# Mutating a minibinder against an anti-sigma factor antagonist

The target is an anti-sigma factor antagonist.

Target sequence: MIINTERLPHANILTPAVRRLDASVAATFKASVTEEIGDDRKALIVDFSKVDFIDSSGLGMLVSLFKLMNGKGDMALCSLNPGIMNMFTLTRMDRIFRIYPDKSSALAQLGQ

Starting binder: SAKDSILGLSKSELKKRGKELTKYLAENYGEKMGKKFKKAIDKYIKKLDDEGVKDDDPTEEDQFKGLDIMLDYVNLAVAEKKKKEKKNN

Here is the predicted structure of the unmutated complex.
């Protein structure tokens, strides 16, 4: 299974079950998330706790999800390790995405 | 337009971020890494110029290609430093 999903009353937490968020998984991940979020109007939290690498395909997928969430609910990322957080800072992706240290922090801000 | 997109990567913005990342890579990962990146991003911006793309006209695909170059070199720099640290241990 490429994605683990935790469904809460006000949020869906999606945890990629891969170390690398790259071209090999990005399309499958996007398709799975698109089906899951439908029109339920819940916040979307993407938990990076198992991810230690991301490339442009992975980022493209996240931007696509961000666009999809427009008008549906808030979106946040959490549990970015220092290397991935640094990459987001260097590419200014931290100015697009709401980022929290862990899923508890994200839930406290987006929904409970 | 590029300035209205989520990425905000006009040609001017690509040049600005390219200059900033060049400096960062040179200072933190070595002069050679900074130069490699600078050559790659400058070549891409020249390609856009040669295609007649105006400052605010890069498509989202053009913007992602610029972003891809930045990510590739950050990932490369991190990988080389990690390999060097294992060799020294």
């Amino acid at each position: 299974m490429i994605i683990n999903t935790e469904r809460l009353p006000h949020a869906n937490i999606l945890t990629p079950a891969v170390r690398r968020l790259d071209a090999s998984v990005a399309a499958t991940f996007k398709a799975s998330v698109t089906e899951e979020i439908g029109d339920d109007r819940k916040a979307l939290i993407v938990d990076f706790s198992k991810v230690d690498f991301i490339d442009s395909s992975g980022l493209g997928m996240l931007v696509s999800l961000f666009k999809l969430m427009n008008g549906k609910g808030d979106m946040a990322l959490c549990s970015l390790n220092p290397g991935i957080m640094n990459m987001f800072t260097l590419t200014r992706m931290d100015r697009i995405f709401r980022i929290y240290p862990d899923k508890s922090s994200a839930l406290a801000q987006l929904g409970q | 337009s590029a300035k209205d997109s989520i990425l905000g990567l006009s040609k001017s913005e690509l040049k600005k971020r390219g200059k900033e990342l060049t400096k960062y890579l040179a200072e933190n990962y070595g002069e050679k890494m900074g130069k490699k990146f600078k050559k790659a991003i400058d070549k891409y911006i020249k390609k856009l110029d040669d295609e007649g793309v105006k400052d605010d006209d890069p498509t989202e695909e053009d913007q992602f290609k610029g972003l891809d170059i930045m990510l590739d070199y950050v990932n490369l720099a991190v990988a080389e430093k990690k390999k060097k640290e294992k060799k020294n241990n």

All structures and binding changes described here are computational predictions, not laboratory observations.

## 1. L71->R

The binder's L71, on helix 3, rests against target residues S56, L59, M87 and T91. With arginine there, the mutant ranks far worse than the starting design, our reference until something outranks it. No reliable bound structure emerges, probably because a long, charged side chain is costly to bury beside leucine and methionine.

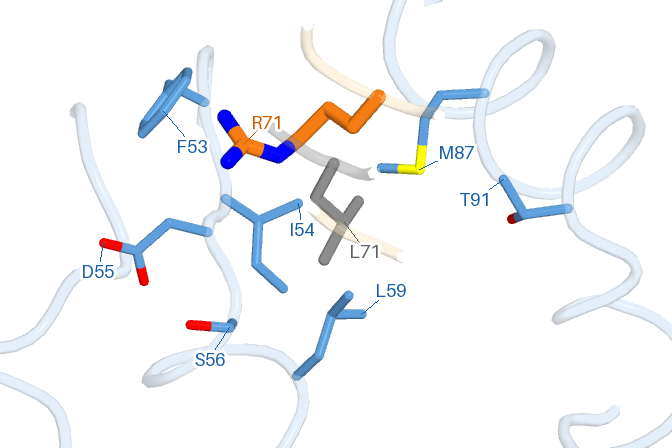
L71->R, with the old side chain in gray, the new in orange, and target residues including S56, L59, M87 and T91 in blue. Throughout, dashed lines are the polar contacts of just the one model drawn; the text follows the consensus of the predictions, so the two can differ.

## 2. E60->Q

Also on binder helix 3, E60 forms a salt bridge with the target's K67. Glutamine, similar in shape but neutral, gives far lower predicted affinity. The model cannot place this mutant with confidence, but the lost charge is a plausible contributor.

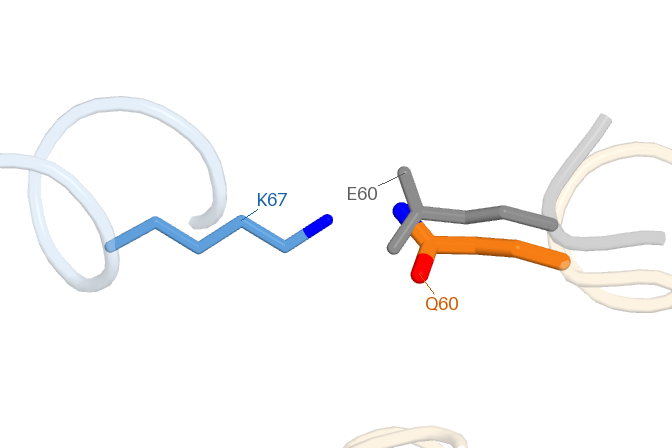
E60->Q beside the target's K67.

## 3. I6->F

Phenylalanine replaces I6, a binder loop residue touching the target's V63, F66, K67 and I96. The mutant ranks worse. On the target, the ring reaches F97 and gives up K67, keeping the other contacts. It may be too bulky to sit comfortably on this mostly hydrophobic patch.

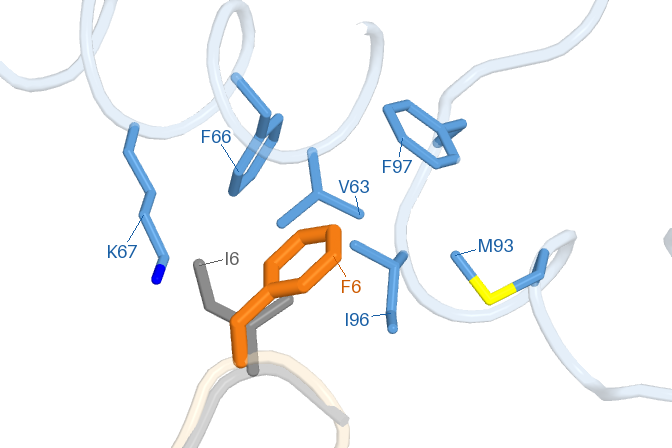
I6->F among target residues V63, F66, K67, I96 and F97.

## 4. K43->R

K43, on binder helix 2, has no lasting contact with the target, and arginine preserves its charge. The ranking is essentially unchanged. Arginine finds no steady partner either, as expected for a position outside the interface.

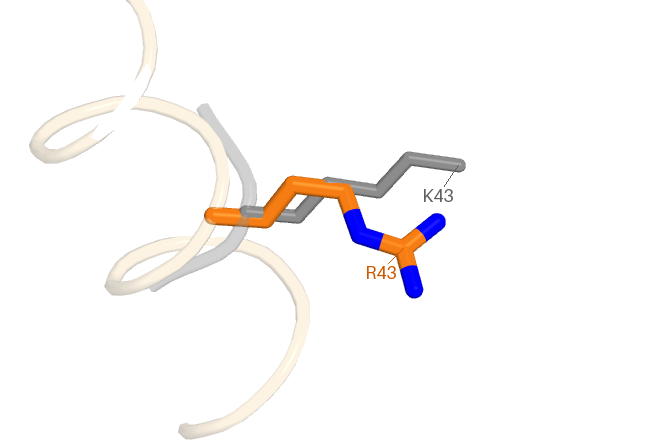
K43->R, with no target residue near enough to show.

## 5. L67->G

This mutation strips the side chain from L67, which extends from binder helix 3 to the target's T91 and M93. Predicted affinity is far lower, and the binding arrangement becomes uncertain. Glycine probably leaves a hydrophobic gap, and its flexibility may also weaken the helix.

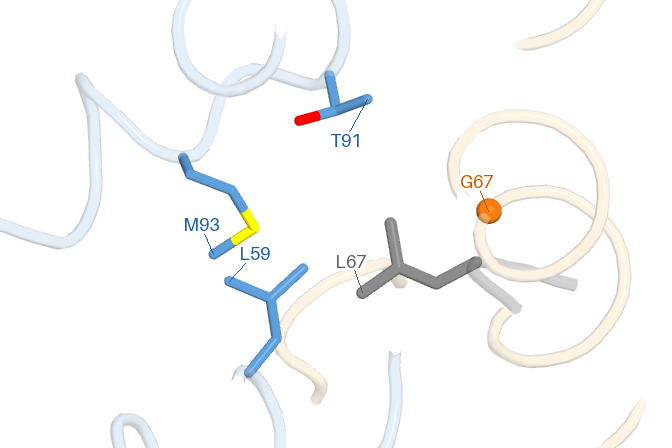
L67->G near target residues L59, T91 and M93.

## 6. N88->K

At the far end of binder helix 3, N88 makes no consistent target contact. A lysine here ranks about the same as the reference. It also stays clear of the target, so its charge is presumably too distant to matter.

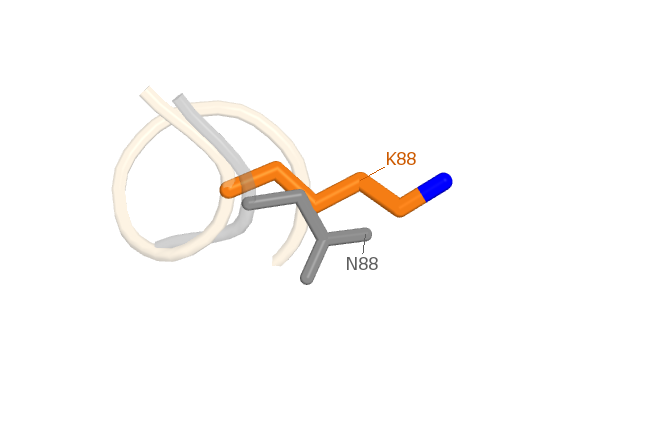
N88->K, with no target residue within drawing range.

## 7. E60->Y

The binder's E60, the salt-bridge partner of target K67, now becomes tyrosine. Predicted affinity is lower. The ring lies against the target's V63 and K67 without a charge pair, and binder E13 loses its bridge to target R92. Packing may partly offset the missing charge, which would explain why tyrosine costs less than glutamine.

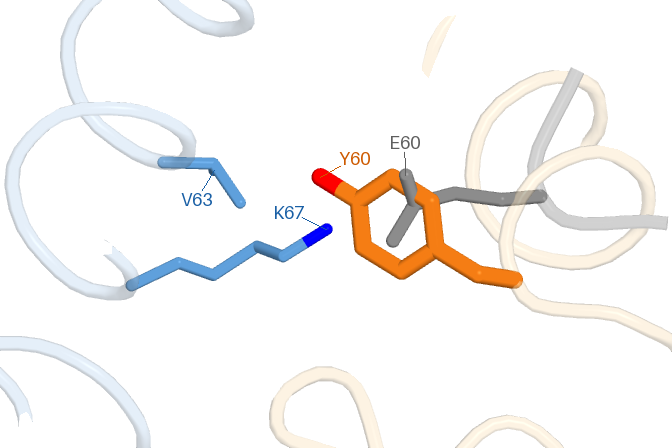
E60->Y with the target's V63 and K67.

## 8. E13->W

On binder helix 1, E13 pairs with the positive charge of target R92. Swapping it for tryptophan makes the design rank worse. The ring leans on R92, but the salt bridges from binder E13 and E20 both disappear. Binder R17 gains a hydrogen bond to the backbone of target L90, apparently too little to compensate.

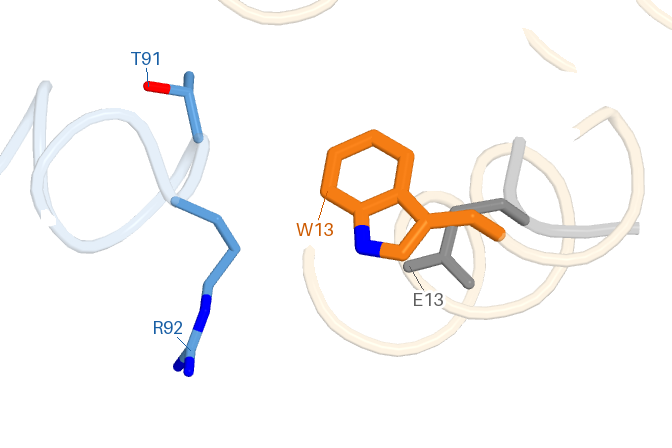
E13->W next to the target's T91 and R92.

## 9. D68->A

Alanine replaces D68, which sits on binder helix 3 and hydrogen-bonds to target S56. This mutant ranks far better and becomes the reference, so later mutants carry A68.

Alanine only grazes S56, but its neighbors adjust. Binder F64 and L67 now reach target L59, while binder L71 trades target T91 for D55. Aspartate's hydrogen bond may not have repaid the cost of partly burying a charge, particularly with the target's acidic D55 nearby. Removing it seems to let the helix settle against hydrophobic surface.

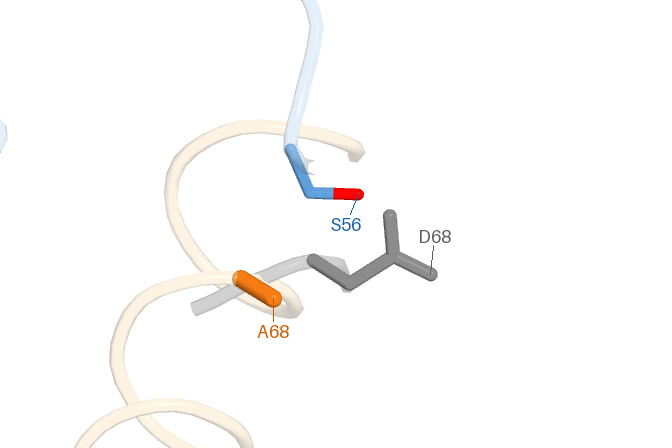
D68->A beside the target's S56.

## 10. I6->V

In the new reference, the binder's I6 touches target F66. Shortening it to valine leaves predicted affinity about level, and isoleucine stays. Valine keeps the same contact, suggesting that a compact, branched side chain is enough here.

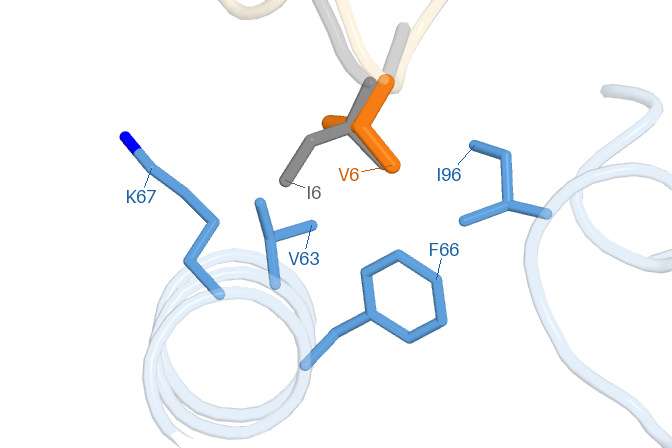
I6->V among target residues V63, F66, K67 and I96.

## 11. E60->D

Binder E60 now rests against target K67 as well as pairing with its charge. Aspartate, one carbon shorter, ranks about the same and is not carried forward. The salt bridge survives. Taken with glutamine and tyrosine, this suggests that negative charge matters more here than length.

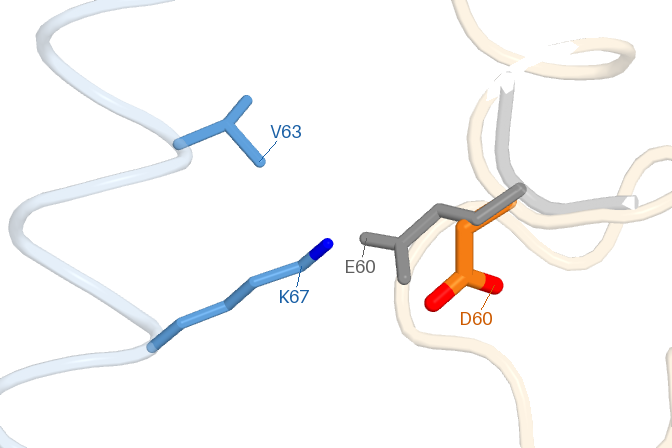
E60->D near the target's V63 and K67.

## 12. N75->H

N75, on binder helix 3, touches the target's F53 and hydrogen-bonds to the backbone of its I54. With histidine, predicted affinity is lower. Both interactions persist and a contact with target M87 appears, but binder D72 loses a hydrogen bond to target S56, and binder E60 loses its packing against target K67. The larger ring may nudge the helix out of position.

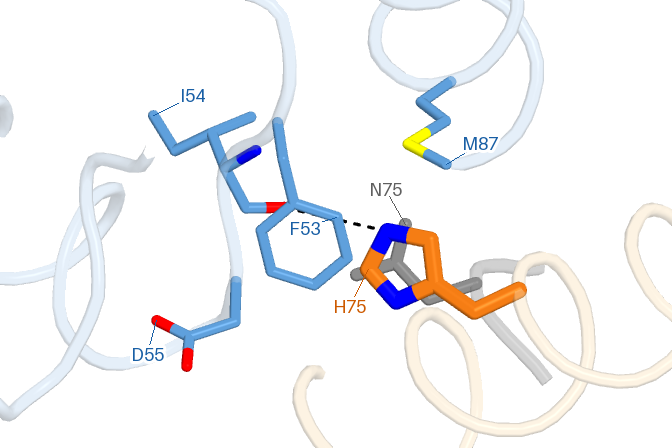
N75->H with target residues F53, I54, D55 and M87.

## 13. L71->V

Valine takes the place of binder L71, which currently contacts the target's D55, S56, L59 and M87. The mutant ranks better, and V71 joins A68 in the reference. Valine exchanges target L59 for T91 and keeps the rest. A smaller hydrophobic group may fit this site more easily, though the contacts alone do not settle the reason.

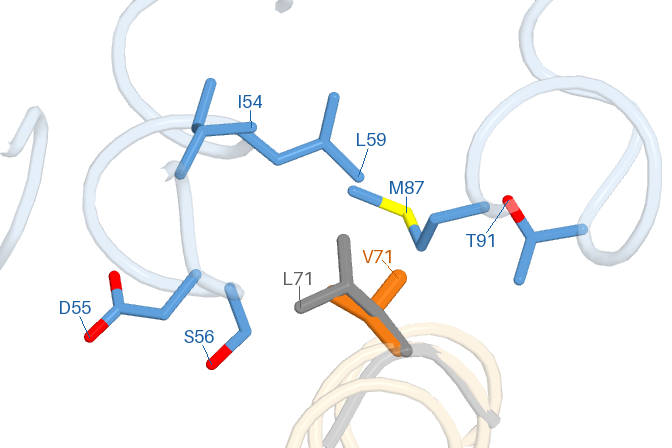
L71->V among target residues D55, S56, L59, M87 and T91.

## 14. Y24->N

The ring of Y24, on binder helix 1, lies against target L90. Changing it to asparagine hardly moves the ranking, so tyrosine remains. Asparagine still reaches L90, which implies that this contact does not need an aromatic ring.

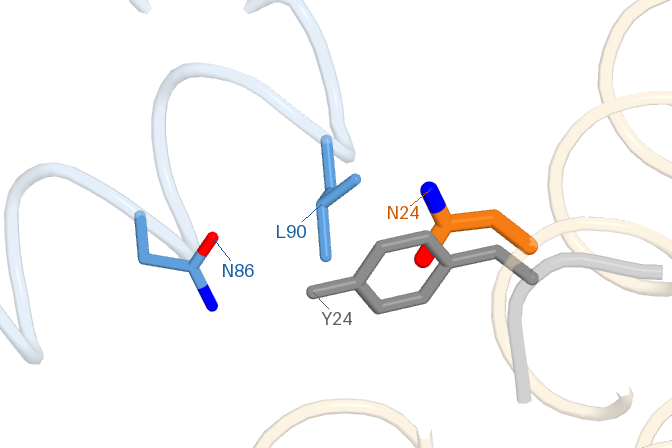
Y24->N beside the target's N86 and L90.

## 15. L7->F

The binder's loop residue L7 only brushes target I96. With phenylalanine, predicted affinity is much the same, and the reference keeps leucine. The ring makes fuller contact with the target's V63 and I96, and binder R17 gains a hydrogen bond to the backbone of target T91. Why these additions bring no benefit is unclear.

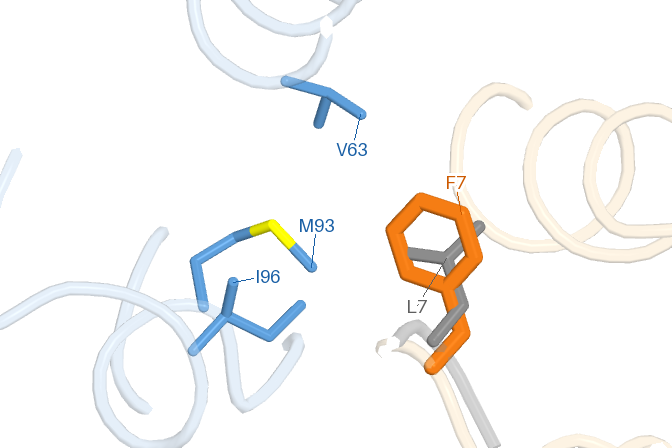
L7->F near target residues V63, M93 and I96.

## 16. V71->K

Lysine replaces binder V71, which nestles among the target's D55, S56, M87 and T91. The mutant ranks far worse, with no dependable model of the complex. As with arginine, the site appears to reject a long, positive side chain, even with acidic D55 close by.

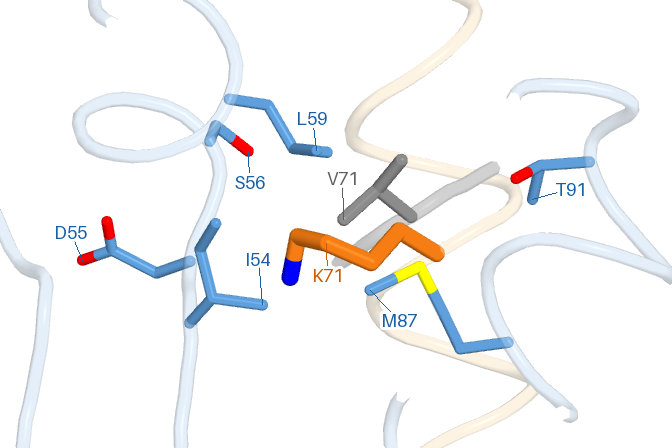
V71->K among target residues D55, S56, L59, M87 and T91.

## 17. L67->W

Binder L67, now touching the target's L59 and M93, becomes tryptophan. Predicted affinity is lower. The ring meets the same partners, but binder F64 loses its contact with target L59, hinting at crowding. Given the glycine result, this position seems to need hydrophobic bulk in moderation.

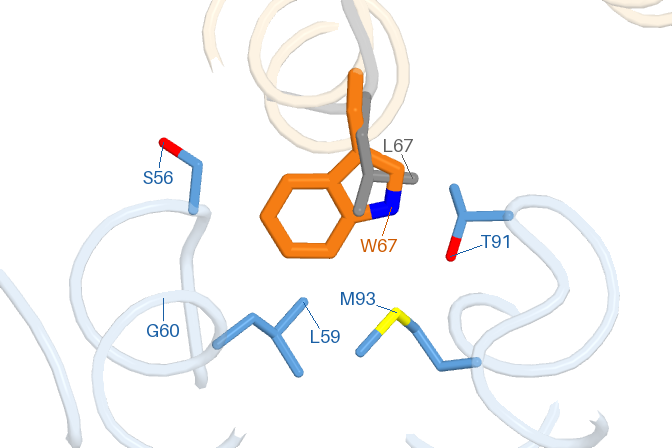
L67->W with target residues S56, L59, G60, T91 and M93.

## The final design

The best design combines D68->A and L71->V. It ranks far better than the start, and its interface is predicted with confidence.

Final sequence: SAKDSILGLSKSELKKRGKELTKYLAENYGEKMGKKFKKAIDKYIKKLDDEGVKDDDPTEEDQFKGLAIMVDYVNLAVAEKKKKEKKNN

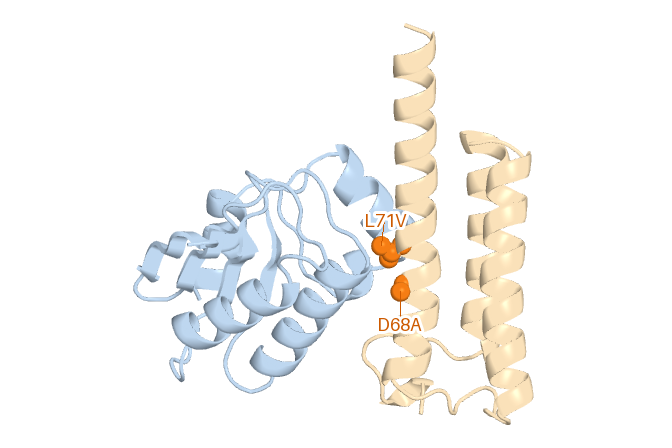
The final complex, with the target in pale blue, the binder in pale orange, and binder residues A68 and V71 as orange spheres.

## What this target wants from a binder

The predictions favor a helix that lays well-sized hydrophobic side chains across the target's L59, M87, L90 and M93. Binder F64, L67, V71 and V74 supply that face. Leucine outranks both glycine and tryptophan at 67, and valine outranks leucine at 71. Alongside them, binder position 68 does far better with a small, neutral alanine than with a hydrogen-bonding aspartate.

Around this core, the predictions favor matched charges: an acidic residue at binder position 60 for target K67, and glutamate at 13, which joins binder E20 in pairing with target R92. Binder D72 and N75 add hydrogen bonds to target S56 and the backbone of target I54, while isoleucine or valine at binder position 6 covers target F66.

On the binder, the changes the predictions disfavor are long positive side chains at 71, glycine at 67, loss of the negative charge at 13 or 60, and bulkier rings at 6, 67 or 75. Fit and charge appear to matter more than simply touching more of the target.